# Editing a nanobody against a Xanthomonadaceae DUF3247 protein

The target is a DUF3247 domain-containing protein from Xanthomonadaceae.

Target sequence: MSQTPPRIHVERAELDALERSIRLLDDEAIVQVTIADGTQVEGVVSARPALEVFRTADGAEGHNALLRLDDLEDPAVPHYVWVGEITAIDRIGSA

Starting nanobody, numbered sequentially along the chain: EVQLVESGGGVVQPGGSLRLSCVASRITFSYLPMAWYRQTPGNQRDWLATIYSDGSTYYADSVKGRFTVSRDNAKNTVYLQMNSLRPEDTALYYCRDPYGPYWGQGTLVTVSS

Backbone model:
């Protein structure tokens, strides 16, 4: 599991997009999220993701957030997704 | 809620080209990650292409080299340039922003001789 995000979002509009996505990721929500290559990850949101600060190679400050989804069949199995990579959030239930 | 409007579909011969457009009415649409999908009757929507705010693009194997996703932030518009079209590309085409759950009406592409 990597703690380094694939993208560090430095622009205000990108930060706004992250915040909008985070607002859809409530504790106990059951979601299916889609990422870059159309891959879909399902699970229970264990905690609303929090914005974290990261530094680019040039030293600029940017943001991303790490989403943890607990597997629907085995809750002890986590799936980690960077919020900035999500291209679609579908809420499919509540735990 | 903001609706996405797809356009640019039509009837084209095999080997032809079309450019699809996806327009949102939201002011801050420009930096959203966006994706294109298509759907044939009786099937799920298939992912085709993704564009991120940093300009990175990703494509399904079935369209790689033939389709190009791009964006014009000044026009709040995402495009799908489709070249070398084949009959199997006949479908309703949709764009998607991250926040769902809303799908537009789509734009119909028909590829036939």
């Amino acid at each position: 599991m990597s703690q380094t995000p694939p993208r560090i979002h430095v622009e205000r509009a990108e930060l706004d997009a992250l915040e909008r996505s985070i607002r859809l990721l409530d504790d106990e929500a059951i979601v299916q999220v889609t990422i870059a290559d159309g891959t879909q990850v399902e699970g229970v949101v264990s905690a609303r993701p929090a914005l974290e600060v990261f530094r680019t190679a040039d030293g600029a400050e940017g943001h991303n957030a790490l989403l943890r989804l607990d597997d629907l069949e085995d809750p002890a199995v986590p799936h980690y997704v960077w919020v900035g990579e999500i291209t679609a959030i579908d809420r499919i239930g509540s735990a | 809620e903001v609706q996405l409007v797809e356009s640019g579909g039509g009837v084209v011969q095999p080997g032809g080209s079309l450019r699809l457009s996806c327009v949102a009415s939201r002011i801050t649409f420009s930096y959203l990650p966006m994706a294109w999908y298509r759907q044939t009757p009786g099937n799920q929507r298939d992912w085709l292409a993704t564009i991120y705010s940093d300009g990175s693009t990703y494509y399904a194997d079935s369209v790689k080299g033939r389709f190009t996703v791009s964006r014009d932030n000044a026009k709040n518009t995402v495009y799908l340039q489709m070249n070398s079209l084949r009959p199997e590309d006949t479908a309703l085409y949709y764009c998607r922003d991250p926040y769902g759950p809303y799908w537009g009406q789509g734009t119909l592409v028909t590829v036939s001789s």

All structures and binding effects here are model predictions, so experiments could show something different.

## Y31G

The binder's Tyr31, in CDR1, rests against the target's helical residues Ala13 and Glu14. With glycine there, the modelled interface improves, and this mutant becomes the running best. Gly31 only grazes the helix, while the binder's framework Trp47 gains contact with target Ala36. Removing the ring may let the nanobody settle more comfortably.

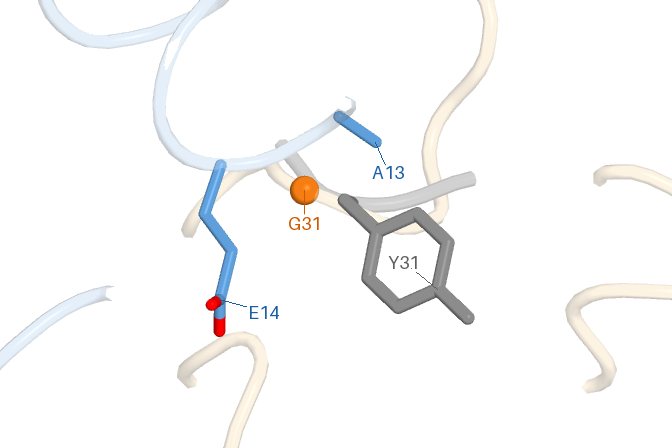
Y31G beside target Ala13 and Glu14, with the old residue in gray, the new one in orange and the target in blue. Dashes in these pictures mark polar contacts in a single prediction; the text follows the consensus of the predictions, so the two can differ.

## P98D

Pro98 in CDR3 lies against target Thr87 and shares a backbone hydrogen bond with Ile89. Aspartate makes predicted binding far weaker. It hydrogen-bonds to target Ser21, but the backbone pairing shifts to Thr87, and the binder's Tyr99 loses its hold on Ala17, Ser21 and Leu24. Proline probably keeps this loop in register.

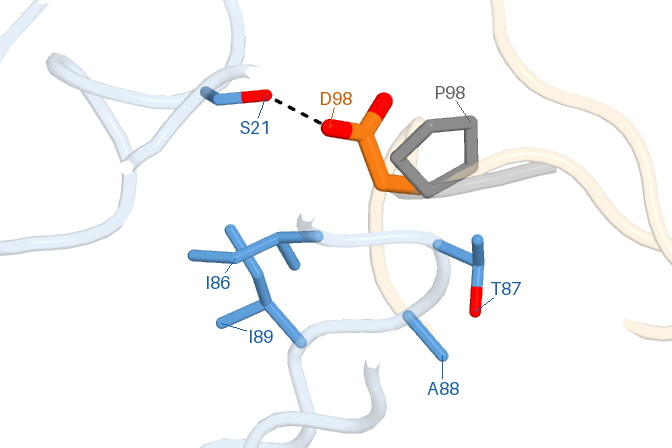
P98D with target Ser21 and Ile86 through Ile89.

## S53G

Ser53 in CDR2 touches target Glu14 and hydrogen-bonds to it. The glycine mutant scores far below the running best. Little contact with Glu14 remains, and glycine may also loosen the loop.

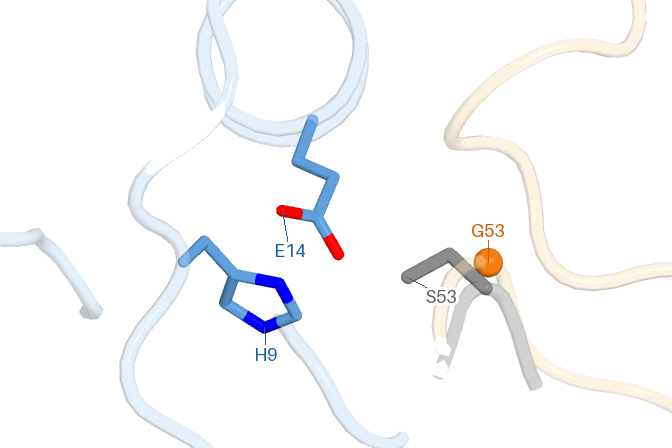
S53G near target His9 and Glu14.

## R96K

Arg96 in CDR3 lies along target Ala88 and forms a salt bridge with Asp90. Lysine comes out far behind in the prediction, and the nanobody cannot be placed reliably. Since the charge is preserved, arginine's reach or its broad guanidinium group seems to matter.

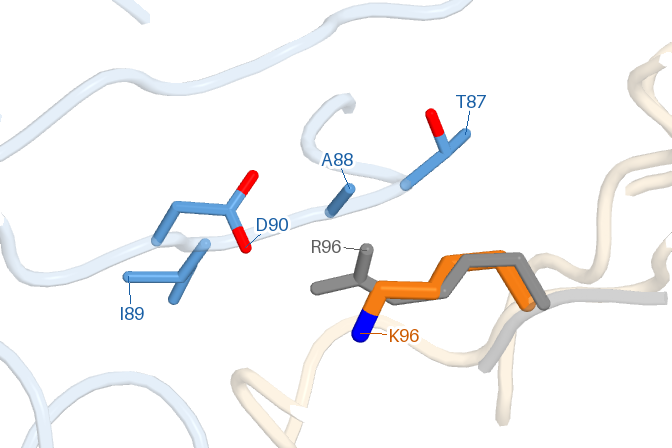
R96K alongside target Thr87 through Asp90.

## R96Y

This edit puts an aromatic ring where the binder's Arg96 meets target Ala88 and Asp90. It is expected to reduce affinity sharply. The binding arrangement is uncertain, but tyrosine's inability to form the salt bridge is a plausible cause.

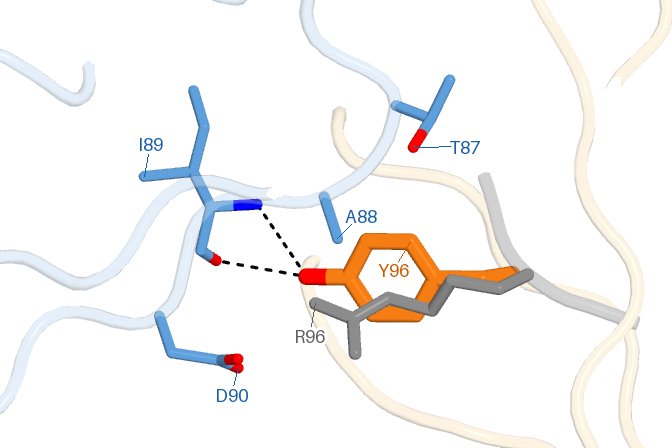
R96Y beside target Thr87, Ala88, Ile89 and Asp90.

## S53A

Alanine removes the hydroxyl through which the binder's Ser53 bonds to target Glu14. Predicted binding is about the same, and the running best keeps serine. Ala53 still sits against Glu14, suggesting that the glycine mutant suffers more from lost packing or added flexibility than from the missing hydrogen bond.

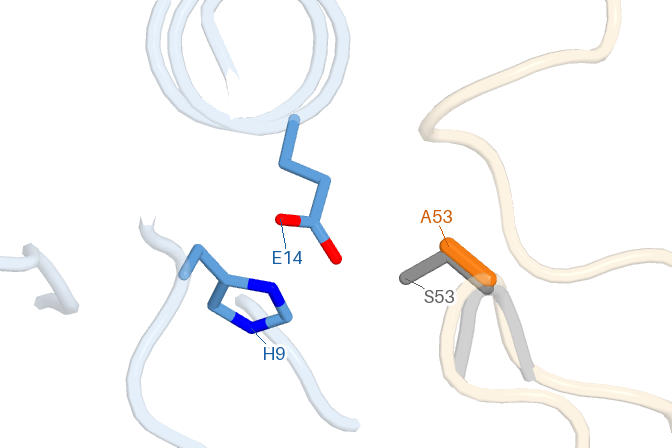
S53A near target His9 and Glu14.

## Y99R

Tyr99 in CDR3 nestles against target Arg20, Ser21 and Leu24 and hydrogen-bonds to the Ala17 backbone. With arginine, the modelled interface deteriorates severely. No dependable pose emerges, though losing the ring and bringing a positive charge near Arg20 could both contribute.

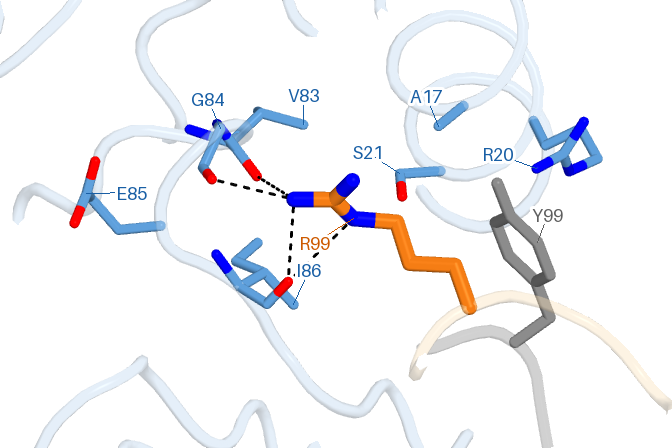
Y99R with target Ala17, Arg20, Ser21 and Val83 through Ile86.

## Y52W

Tyr52 in CDR2 contacts target Arg7, Ala36, Glu85 and Thr87, hydrogen-bonding to the backbones of Ala36 and Glu85. Tryptophan scores far below the running best. It reaches target His9 and Gly84 but gives up Thr87 and the hydrogen bonds, and the binder's Trp47 leaves Ala36. The larger ring probably fits this site poorly.

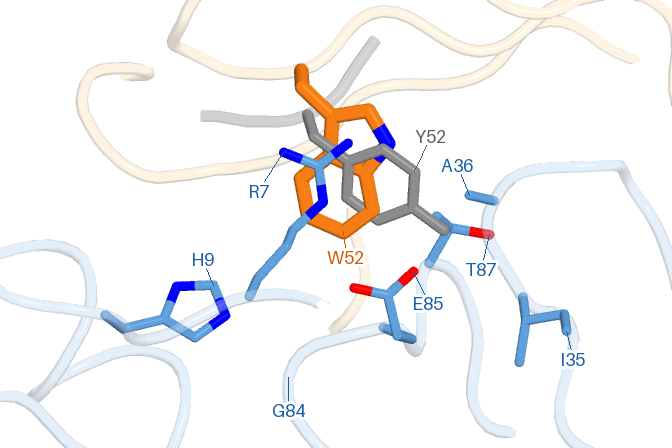
Y52W among target Arg7, His9, Ala36, Gly84, Glu85 and Thr87.

## G31R

The binder's Gly31 only brushes target Ala13, Glu14 and Ala17. Arginine here makes predicted binding much weaker and leaves the pose unresolved. Crowding against the helix may outweigh any attraction to Glu14.

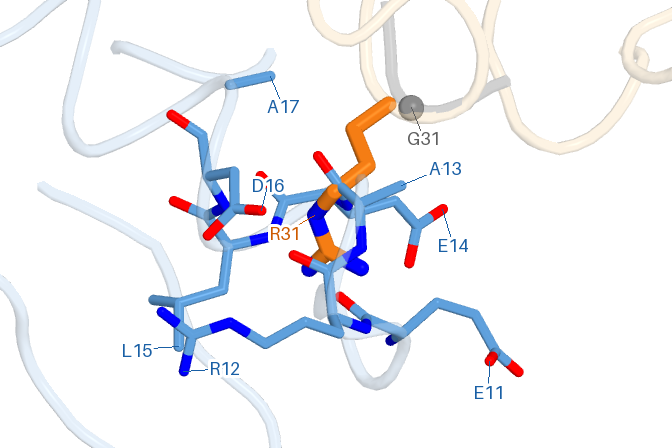
G31R overlaid on the earlier design's pose, beside target Glu11 through Ala17.

## R96G

This edit removes the binder side chain that runs past target Ala88 to Asp90. The mutant falls far behind in the prediction, with no trustworthy placement. Together with the lysine and tyrosine results, this points to a specific need for arginine.

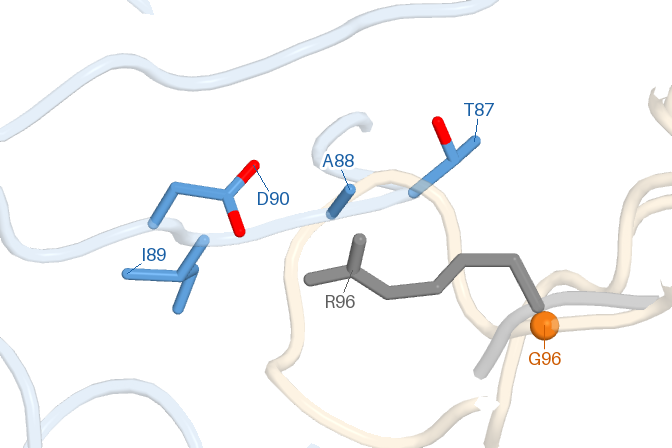
R96G overlaid on the earlier design's pose, with target Thr87 through Asp90.

## L32V

Leu32 in CDR1 leans on target Ala17. Valine is expected to enhance affinity, and it joins Y31G in the running best. Val32 hardly reaches Ala17, so no new contact explains the gain. Less bulk facing this helix may again ease the fit.

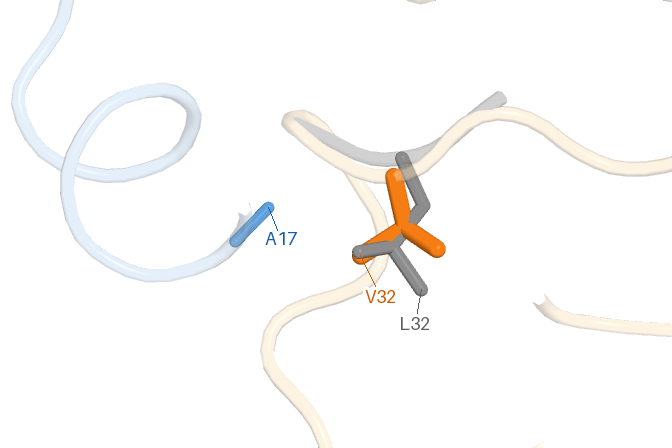
L32V next to target Ala17.

## I27V

Ile27 in CDR1 makes only glancing contact with target Arg20. The valine mutant scores about level with the running best and is not carried forward. Val27 has no persistent target contact, which suggests a peripheral position.

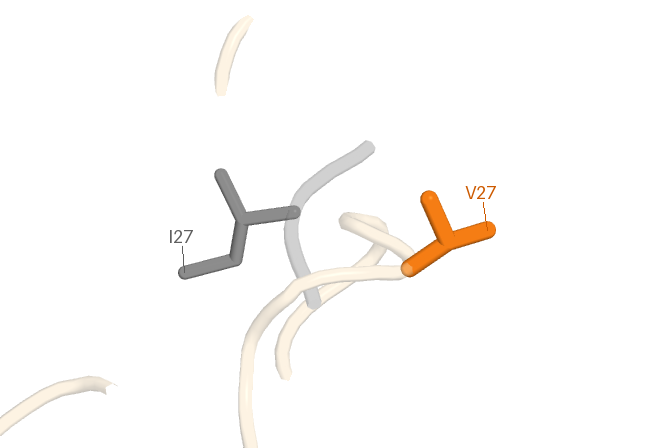
I27V with the old binder overlaid on the new pose and no target residue close enough to draw.

## G31S

Serine adds a small polar side chain where the binder's Gly31 skims target Ala13, Glu14 and Ala17. The modelled interface deteriorates sharply, and the pose becomes uncertain. Glycine has now outperformed both large and small residues, so either space is very tight or the loop benefits from glycine's backbone freedom.

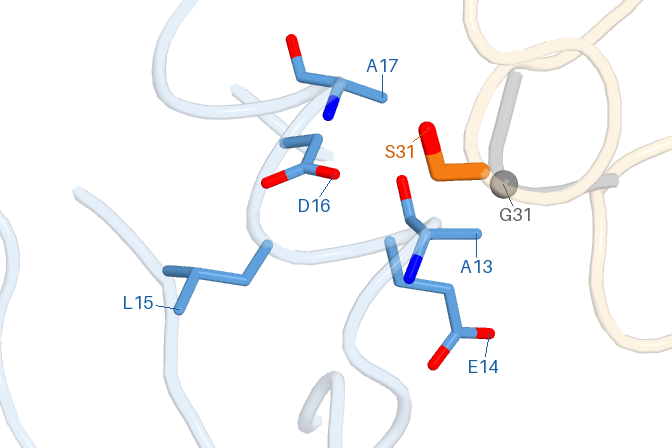
G31S overlaid on the earlier design's pose, beside target Ala13 through Ala17.

## D54N

Asp54 in CDR2 forms a salt bridge with target Arg7. Predicted binding is far weaker with asparagine, which makes only faint contact with target Arg7 and Glu14. The two side chains are similar in size, so the lost charge is the likely reason.

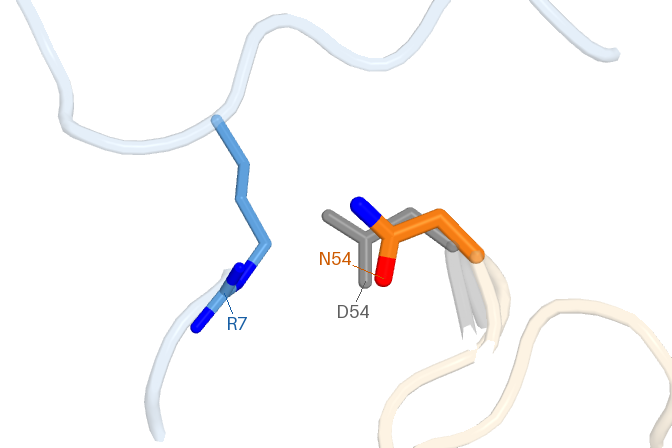
D54N beside target Arg7.

## Y52M

The binder's Tyr52 sits among target Arg7, Ala36, Glu85 and Thr87, with hydrogen bonds to the target backbone. Methionine comes out ahead in the prediction and enters the running best. It keeps the Arg7, Ala36 and Glu85 contacts without those bonds, while the binder's Tyr58 gains contact with target Asp37. A flexible hydrophobic chain may adapt to this site better than either aromatic ring.

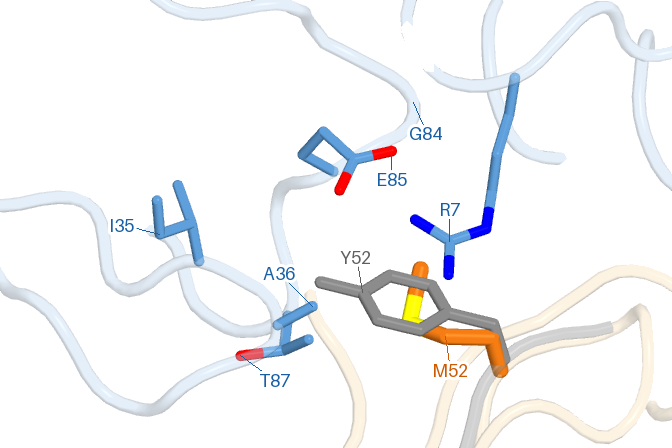
Y52M among target Arg7, Ile35, Ala36, Gly84, Glu85 and Thr87.

## Y99L

The binder's Tyr99 covers target Arg20, Ser21 and Leu24 while bonding to the Ala17 backbone. Leucine is expected to reduce affinity. It retains only Arg20 and Ser21, and the binder's Pro98 picks up target Ile86 but loses its backbone bond to Ile89. Tyrosine's length and hydroxyl appear to help seat the loop.

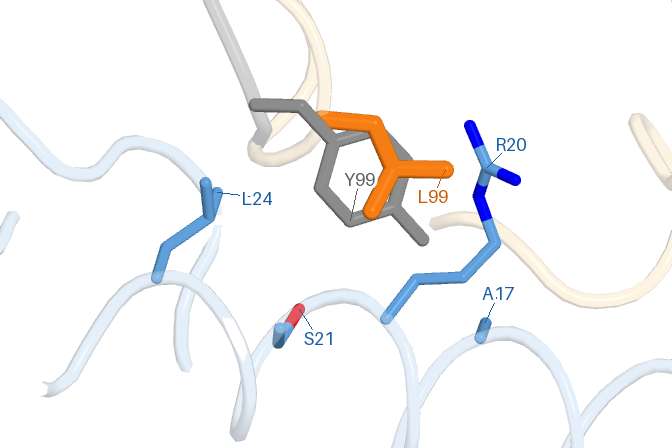
Y99L with target Ala17, Arg20, Ser21 and Leu24.

## D97Y

Asp97 in CDR3 has marginal contact with target Thr87 and Ala88. Tyrosine scores below the running best. The new ring merely grazes target Arg20. Elsewhere on the binder, Tyr99 gains packing against target Ala17 and Thr28 loses Ala13, hinting that the added bulk shifts the loops for little return.

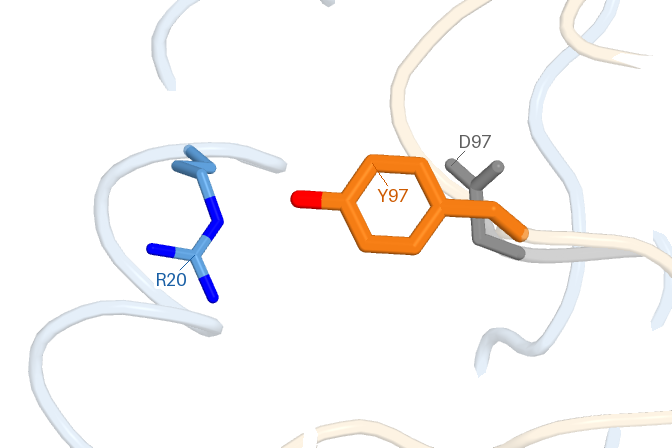
D97Y near target Arg20.

## I27R

This edit introduces a positive charge where the binder's Ile27 just reaches target Arg20. Predicted binding is essentially unchanged, so isoleucine stays. Arg27 finds no lasting partner, and the binder's Thr28 loses contact with target Ala13, apparently at little cost.

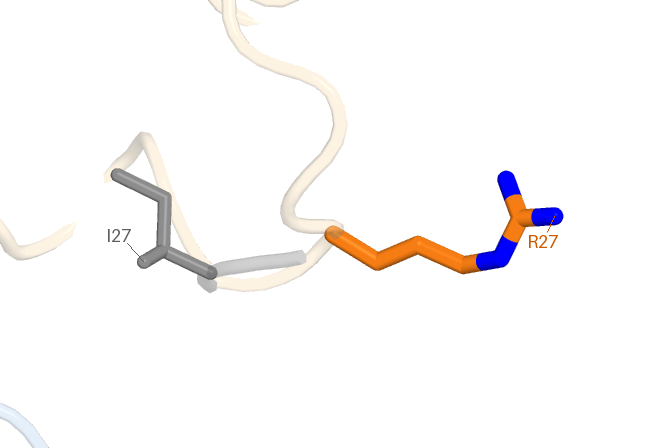
I27R with the old binder overlaid on the new pose and no target residue within drawing range.

## The final design: Y31G, L32V and Y52M

The best design overall carries these three edits. It scores far above the starting nanobody, and its interface is predicted with confidence.

Final sequence: EVQLVESGGGVVQPGGSLRLSCVASRITFSGVPMAWYRQTPGNQRDWLATIMSDGSTYYADSVKGRFTVSRDNAKNTVYLQMNSLRPEDTALYYCRDPYGPYWGQGTLVTVSS

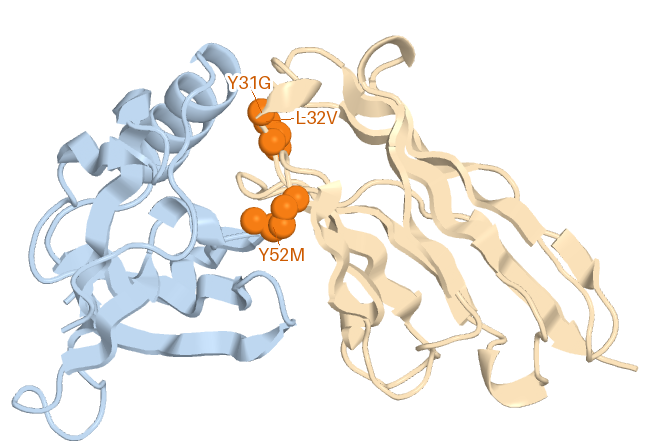
The final complex, with the target in pale blue, the binder in pale orange and the Y31G, L32V and Y52M sites as orange spheres.

## What this target wants from a binder

The predictions favor a CDR3 that spans the target's strand and helix. Arg96 pairs with target Asp90, Pro98 holds the backbone bond to Ile89, and Tyr99 covers the helix from Ala17 to Leu24. Every replacement tried at these positions weakens predicted binding, even lysine for arginine.

In CDR2, they favor flexible, hydrophobic methionine at 52, a small side chain such as serine or alanine at 53, and negatively charged Asp54 opposite target Arg7. Tryptophan at 52, glycine at 53 and asparagine at 54 are the choices to avoid. The binder's Trp47, Thr50 and Tyr58 also contact the target around Ala36 to Gly38, though no edit tests them.

In CDR1, the modelled interface prefers little bulk against the helix, with glycine at 31 and valine over leucine at 32, while position 27 tolerates both substitutions tried. The predictions argue against adding even a small side chain at 31, or a tyrosine ring at CDR3 position 97.